Designing an antibody against a DUF3024 protein

The target is a DUF3024 domain-containing protein from Actinomycetes. The site spans several of its strands, nearby loops and the segment at its N-terminus.

Target sequence: MGGVLLPETDLRRIAAYCGEKWPVRFADEVRAEHHVRGRHVTICETRAPWDGEGDWTHQPLAQLRYVPEERRWTLHWPDRNSRWHEYREGTVFSGSAAELLAEIDEDPTSIFWG

Starting antibody Fv: VH: EVKLEESGGGLVQPGGSMKLSCAASGFAIDTINTDWVRQSPEKGLEWVAEILDGDDPDAIHYAESVKGRFTVSRDDSKSSVYLQMNSLRAEDTGIYYCSGMIPTYWGQGTLVTVSA VL: QVVLTQSPGIMSASPGEKVTITCSASSSVSVVYWFQQKPGTSPKLWIYSTSNLDSGVPARFRGSGSGTSYSLTISRMEAEDAATYYCQQQYDDKLTFGGGTKLEIK

Co-folded model of the target and the binder:
Amino acid sequence: MGGVLLPETDLRRIAAYCGEKWPVRFADEVRAEHHVRGRHVTICETRAPWDGEGDWTHQPLAQLRYVPEERRWTLHWPDRNSRWHEYREGTVFSGSAAELLAEIDEDPTSIFWG
Amino acid sequence: EVKLEESGGGLVQPGGSMKLSCAASGFAIDTINTDWVRQSPEKGLEWVAEILDGDDPDAIHYAESVKGRFTVSRDDSKSSVYLQMNSLRAEDTGIYYCSGMIPTYWGQGTLVTVSA
Amino acid sequence: QVVLTQSPGIMSASPGEKVTITCSASSSVSVVYWFQQKPGTSPKLWIYSTSNLDSGVPARFRGSGSGTSYSLTISRMEAEDAATYYCQQQYDDKLTFGGGTKLEIK
Repeated sequence: MGGVLLPETDLRRIAAYCGEKWPVRFADEVRAEHHVRGRHVTICETRAPWDGEGDWTHQPLAQLRYVPEERRWTLHWPDRNSRWHEYREGTVFSGSAAELLAEIDEDPTSIFWG
Repeated sequence: EVKLEESGGGLVQPGGSMKLSCAASGFAIDTINTDWVRQSPEKGLEWVAEILDGDDPDAIHYAESVKGRFTVSRDDSKSSVYLQMNSLRAEDTGIYYCSGMIPTYWGQGTLVTVSA
Repeated sequence: QVVLTQSPGIMSASPGEKVTITCSASSSVSVVYWFQQKPGTSPKLWIYSTSNLDSGVPARFRGSGSGTSYSLTISRMEAEDAATYYCQQQYDDKLTFGGGTKLEIK
């Protein structure tokens, strides 16, 4: 009846991946963030303003979408116009959060981190 | 840099119509979920409507208080989302914000006053 | 439809005091977001995905919670922390906000 709860262990894995993506010494320059809306978890790269005076930039780079009926995730990537497309080009394109995070990190097609 | 900027507010009589704009810069507007949120002293922050990114088949939703009177639309060529408000009531008075989910930004707001 | 109830509605704290603001949901949600708003300005994202501070948010802030019970804590109140804080959930297709907590400095 309401929305679908995302698995807490998966949310913790995504959070840990983002928190460990960059060494702590770079936290004032670049971060990886995760944002949850409904069944979507979006990973963004966030960077400090170049002159120290503006807002941080936020660049979405991957989105995991939960399929509750199958207890699995699908993966999406943003094209150069920031439109989301289902990722089917890599070896792993749906499955567990851990599997998709590993695919995002390896980035065999250079579509996520570049 | 990513920015959202609302415009189009002003004074309108009850029963009137008004169209608000939310202009995006630094990204394509159809790649994020955009929400309209209004604020009044009586009700605080109140969600009004959303338009989801362009590949969601159930892209547009409304709060019950505005359903049938308000319409959200998106124009990709102008990188803008619009809120068409019809049959306005005094209770629709407030500051209207557009808000993007990713990153989560709020525009500066545009004041809508519905008064005779 | 998930209803968020914030408590307290208004509170005051002296500099250095620990502050806790709560947000109770009528049914379980996955995450809660927190926004800070000062008079004359737009709401500003403060804590995202329950426990993560937005960029530039002082380390004295902490978000926590799960299920139906969430909180925002300030370890040591500063004058600049006086503001209204709103919780928000996005569990369903519709967003809902708590009624807000106005935090004042003594």

All structures and outcomes here are computer predictions, not measurements. Residues are numbered sequentially along each chain, rather than by an antibody scheme. Each mutant is built on, and compared with, the current lead, which at first is the starting design.

1. Light-chain Y48, a framework residue, rests against target E33, H34 and H35. What does Y48H do? Prediction: The mutant scores far below the starting design. The model cannot place it reliably on the target, so there are no new contacts to read. The smaller, more polar histidine probably covers this strand less well than tyrosine.

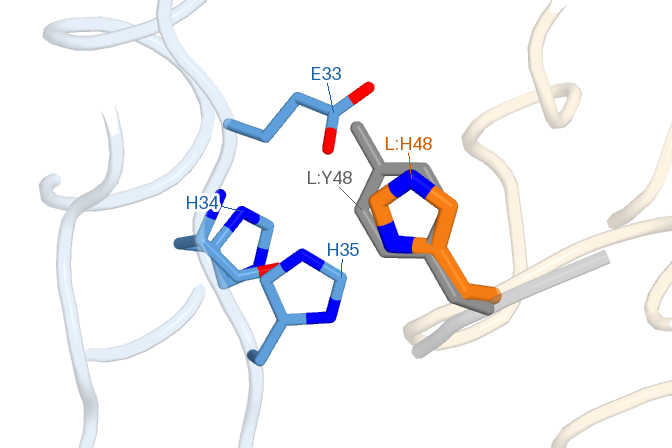
Light-chain Y48H is shown with the old side chain in gray, the new one in orange and target E33, H34 and H35 in blue. These views use one predicted model apiece and draw its polar contacts as dashes; only those that persist from model to model count as bonds in the text.

2. Light-chain V31 in CDR-L1 sits against target V36. How does V31F fare? Prediction: It is less likely to bind, by the model. Phenylalanine keeps that contact and reaches target L11, while the hydrogen bond from light-chain S49 moves from the backbone of target H34 to its side chain. The bulkier ring may push its neighbours out of position.

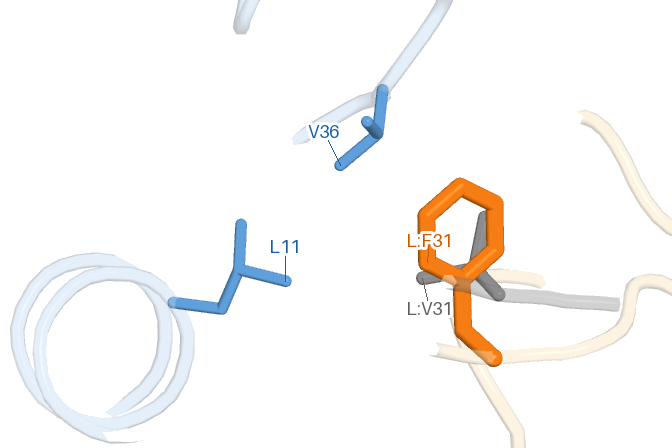
Light-chain V31F is shown with target L11 and V36.

3. Light-chain S30 hydrogen-bonds to the backbone of target L6, and light-chain D54 lies near the similarly charged target E33. What follows from S30N + D54H? Prediction: This is a predicted gain, and the mutant becomes the current lead. Light-chain N30 bonds to the backbone of target V4 and L6 and nestles against L5 and L6, while light-chain H54 grazes target R31 and H58. A closer fit and relief of charge repulsion could both contribute, but this pair cannot separate them.

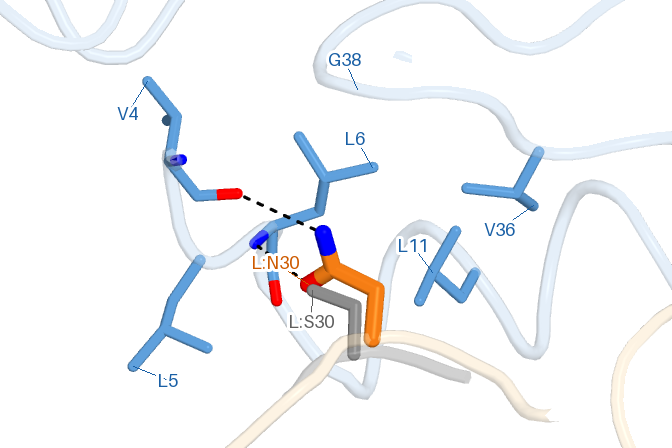
Light-chain S30N is shown among target V4, L5, L6, L11, V36 and G38.

4. Heavy-chain T31 leans on target S82, and light-chain L95 just reaches target R37. What about T31M + L95K? Prediction: The pair brings a large predicted loss. Methionine contacts target P60, P78, S82 and W84, with a backbone hydrogen bond to W84, but lysine puts a positive charge against target R37. Some CDR-L1 contacts with target V4 and L5 also disappear. Repulsion is a plausible cause, although neither swap is tested alone.

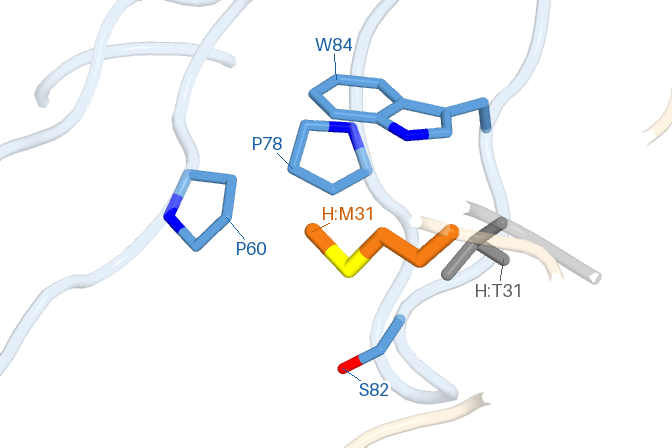
Heavy-chain T31M is shown with target P60, P78, S82 and W84, the old binder laid onto the new pose.

5. Heavy-chain Y105 brushes target W56 and H58, and light-chain D92 brushes target G2 and G3. How does Y105G + D92N compare? Prediction: It scores far below the current lead. Asparagine bonds to the backbone of target G3, but glycine makes no lasting contact, and heavy-chain I102 loses touch with target T42. Replacing a ring with flexible glycine may loosen CDR-H3, though either swap could be responsible.

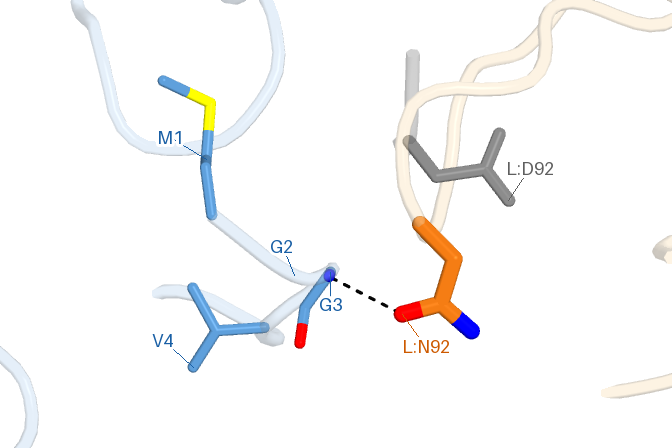
Light-chain D92N is shown beside target M1, G2, G3 and V4.

6. Heavy-chain G54 in CDR-H2 makes only glancing contact with target R83. What is the effect of G54S? Prediction: The swap is predicted to be helpful and joins the current lead. Serine has no consistent contact with the target, but a salt bridge appears between heavy-chain D76 and target R83. The benefit may be indirect, since serine restricts a backbone more than glycine does.

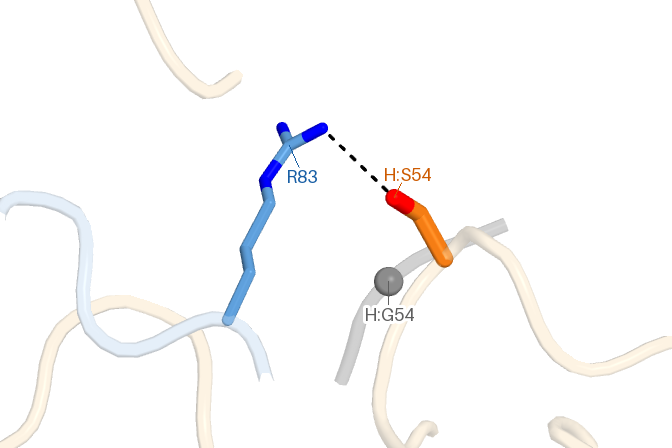
Heavy-chain G54S is shown with target R83.

7. Light-chain N30 bonds to the backbone of target V4 and L6 and lies against L5 and L6, while light-chain D92 skims target G2 and G3. What happens with N30F + D92T? Prediction: The mutant is far less likely to bind, by the model. No dependable bound arrangement emerges. Phenylalanine cannot make the side-chain hydrogen bonds of asparagine, which may explain the loss, but the threonine could also contribute.

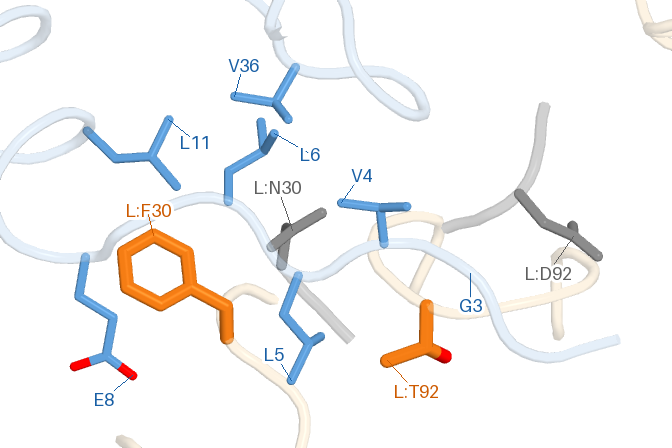
Light-chain N30F + D92T is shown with target G3, V4, L5, L6, E8, L11 and V36.

8. Heavy-chain F27 rests on target Q59, and heavy-chain Y105 lightly touches target W56 and H58. Where does F27A + Y105F land? Prediction: It scores far below the current lead. Neither new residue keeps a regular target contact, and the salt bridge from heavy-chain D76 to target R83 is lost. The ring at heavy-chain position 27 may help shape CDR-H1, but its removal cannot be separated from that of the tyrosine hydroxyl.

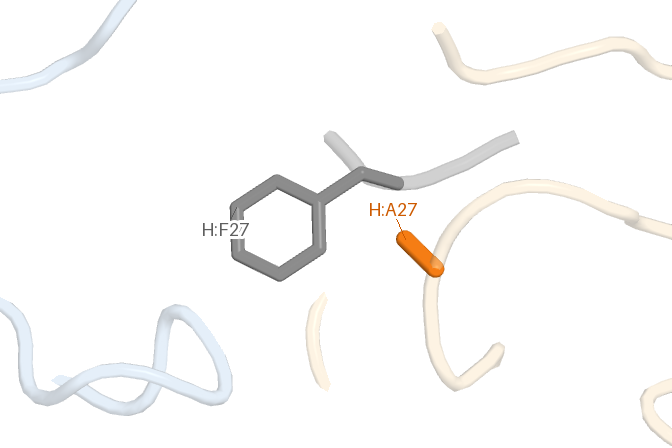
Heavy-chain F27A is shown with the old binder laid onto the new pose and no target residue near enough to draw.

9. Heavy-chain I102 in CDR-H3 fits against target H35 and T42. What does I102D bring? Prediction: The result is a predicted loss. Aspartate forms a salt bridge with target R37 and a backbone hydrogen bond with target H35, but the packing is gone. Taking a charge out of water is costly, and the new bonds probably fail to repay both that cost and the lost hydrophobic contact.

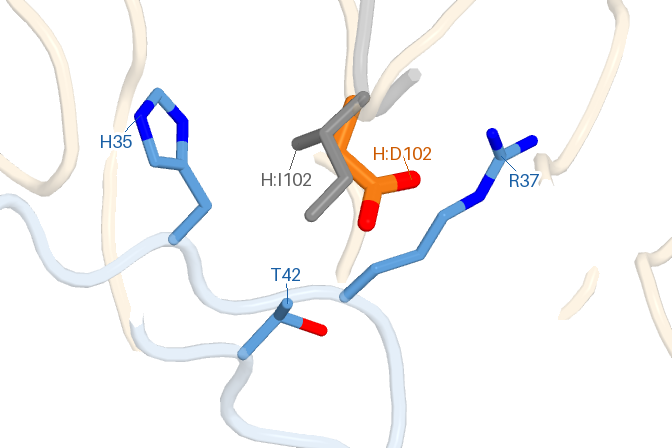
Heavy-chain I102D is shown with target H35, R37 and T42.

10. Heavy-chain N33 in CDR-H1 only grazes target R37. How does N33F do? Prediction: It scores about level with the current lead and is not carried forward. The ring lies against target R37, as aromatic rings often do with arginine. The contacts do not explain why this brings no advantage.

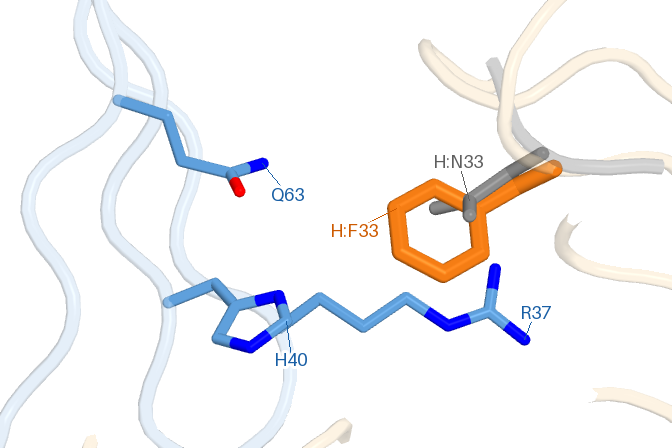
Heavy-chain N33F is shown with target R37, H40 and Q63.

11. Heavy-chain S54 has no lasting target contact, whereas light-chain Y91 covers target G3, V4 and L5 and bonds to the G3 backbone. What comes of S54G + Y91N? Prediction: The pair is predicted to be harmful. Asparagine merely skims target G3, V4, L5 and G38, glycine has no regular partner, and target R83 trades heavy-chain D76 for heavy-chain D30. Lost ring packing probably matters, but the mutant also undoes an earlier helpful swap.

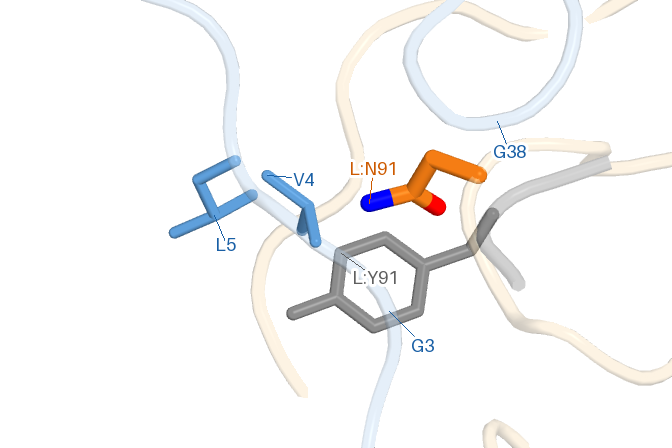
Light-chain Y91N is shown with target G3, V4, L5 and G38.

12. Light-chain D93 in CDR-L3 has no consistent partner on the target. What does D93I change? Prediction: By the model, binding becomes far less likely. Isoleucine brushes target M1 and R37. Light-chain N30 reaches target L11 but loses its bond to target V4, and heavy-chain D76 loses its salt bridge. These shifts hardly explain so large an effect; the aspartate may support the shape of its loop.

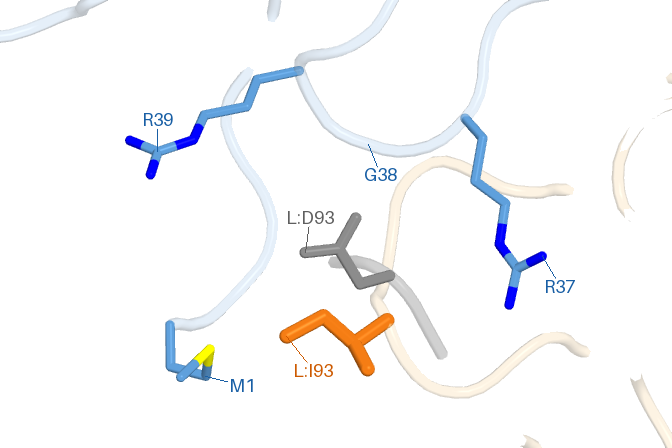
Light-chain D93I is shown with target M1, R37, G38 and R39.

13. Its neighbour, light-chain K94, also lacks a regular target contact. How does K94P fare? Prediction: It scores above the current lead and takes its place. Proline makes no lasting contact either. Light-chain N30 gains a hydrogen bond to target E8 and contact with L11 while giving up its bond to V4. Heavy-chain D30 replaces D76 at target R83, and light-chain Y33 loses a bond to target H35. Proline may stiffen CDR-L3 in a useful shape, or removing the positive charge may help.

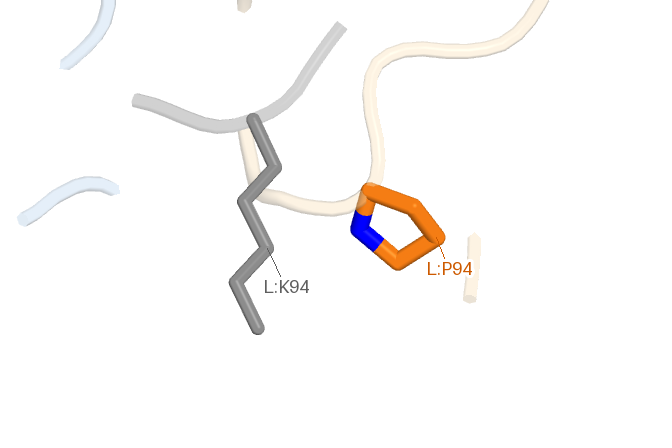
Light-chain K94P is shown with no target residue near enough to draw.

14. Heavy-chain P103 sits against target P60, and light-chain V29 just reaches target L5. What results from P103M + V29T? Prediction: There is a large predicted loss. Methionine leaves target P60 and only grazes R37, while threonine keeps the faint contact with target L5. Heavy-chain I32 and D53 gain contacts, but heavy-chain R74 comes near the likewise positive target R83. Losing the rigid proline may shift the heavy chain, though the two swaps are not separated.

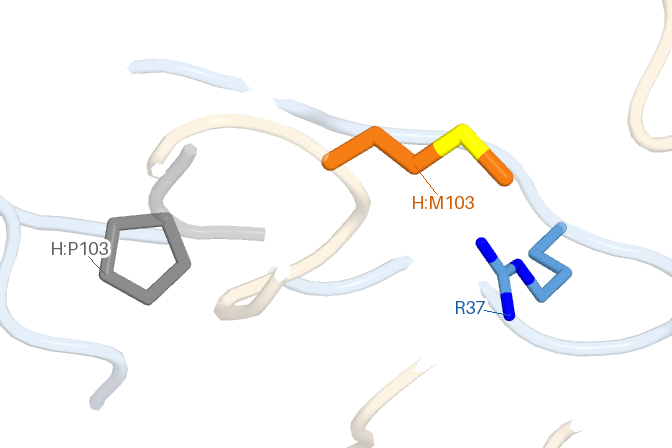
Heavy-chain P103M is shown with target R37, the old binder laid onto the new pose.

15. Light-chain N30 now lies against target L5, L6 and L11 and bonds to target E8 and the L6 backbone. What does N30S do? Prediction: The mutant scores far below the current lead. Serine keeps only the backbone bond, and light-chain D92 loses its hold on target G3. This single swap shows that asparagine matters in this setting, probably because its longer side chain can pack and hydrogen-bond at once.

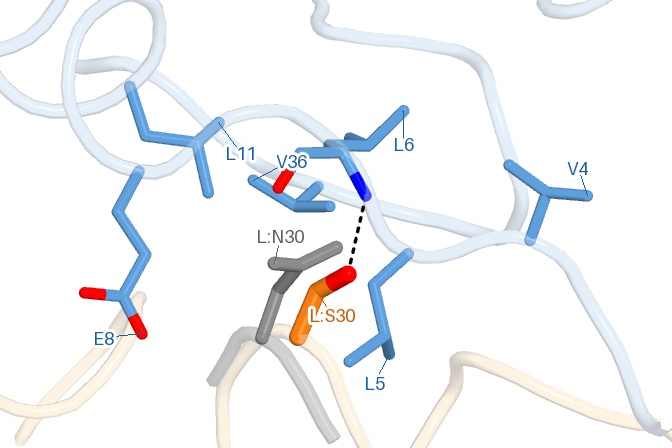
Light-chain N30S is shown with target V4, L5, L6, E8, L11 and V36.

16. Light-chain Y91 covers target G3, V4 and L5 and bonds to the backbone of G3 and V4. How does Y91L compare? Prediction: The swap is predicted to be harmful. Leucine still touches target G3 and L5 and makes a backbone-to-backbone bond with G3, but it loses V4, and heavy-chain P103 parts from target P60. As with asparagine here, the side chain probably lacks the reach of tyrosine's ring and hydroxyl.

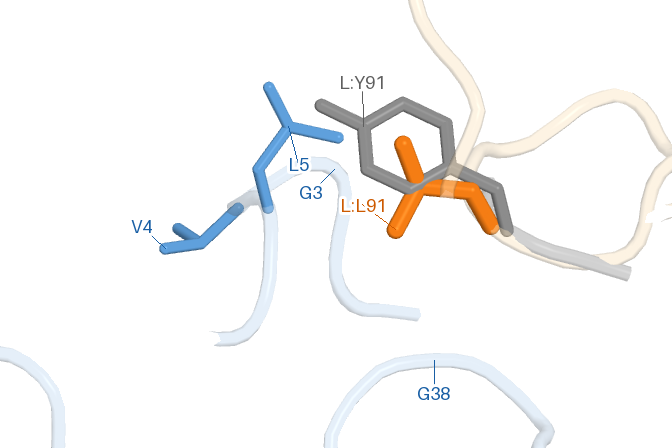
Light-chain Y91L is shown with target G3, V4, L5 and G38.

The best design overall is mutant 13, which carries heavy-chain G54S and light-chain S30N + D54H + K94P. It scores far above the starting design, and its interface is modelled with confidence.

Final antibody Fv: VH: EVKLEESGGGLVQPGGSMKLSCAASGFAIDTINTDWVRQSPEKGLEWVAEILDSDDPDAIHYAESVKGRFTVSRDDSKSSVYLQMNSLRAEDTGIYYCSGMIPTYWGQGTLVTVSA VL: QVVLTQSPGIMSASPGEKVTITCSASSSVNVVYWFQQKPGTSPKLWIYSTSNLHSGVPARFRGSGSGTSYSLTISRMEAEDAATYYCQQQYDDPLTFGGGTKLEIK

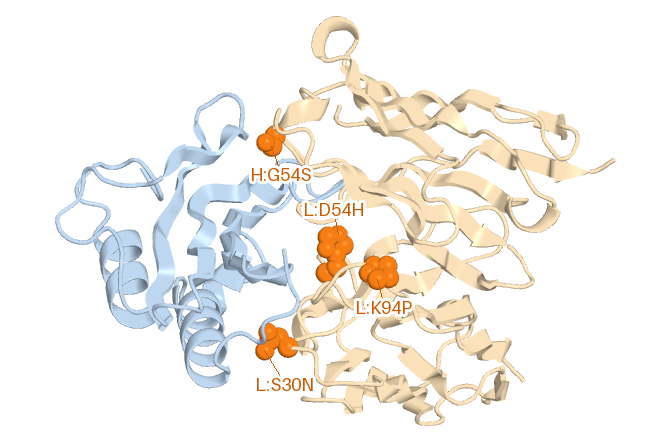
The whole final complex is shown with the target in pale blue, the binder in pale orange and side chains that differ from the start as orange spheres.

The predictions favor a binder that holds the target's N-terminal segment through both packing and hydrogen bonds. Asparagine suits light-chain position 30, facing target L5, L6, E8 and L11, and tyrosine suits light-chain position 91, over target G3 to L5. Along target E33 to V36, they favor tyrosine at light-chain position 48, compact valine at light-chain position 31 and hydrophobic isoleucine at heavy-chain position 102.

Acidic residues meet the target's arginines in the final model: heavy-chain D35 and E50 pair with target R37, and heavy-chain D30 with target R83, although no swap tests these three. Away from direct contact, the predictions favor heavy-chain S54 and light-chain D93 and P94, possibly for loop shape.

The swaps to avoid, by the model, shrink either of those tyrosines, put a bulky ring at light-chain position 31 or place an acid at heavy-chain position 102. On the weaker evidence of paired swaps, the predictions also favor keeping positive charge away from target R37 and retaining heavy-chain F27, P103 and Y105.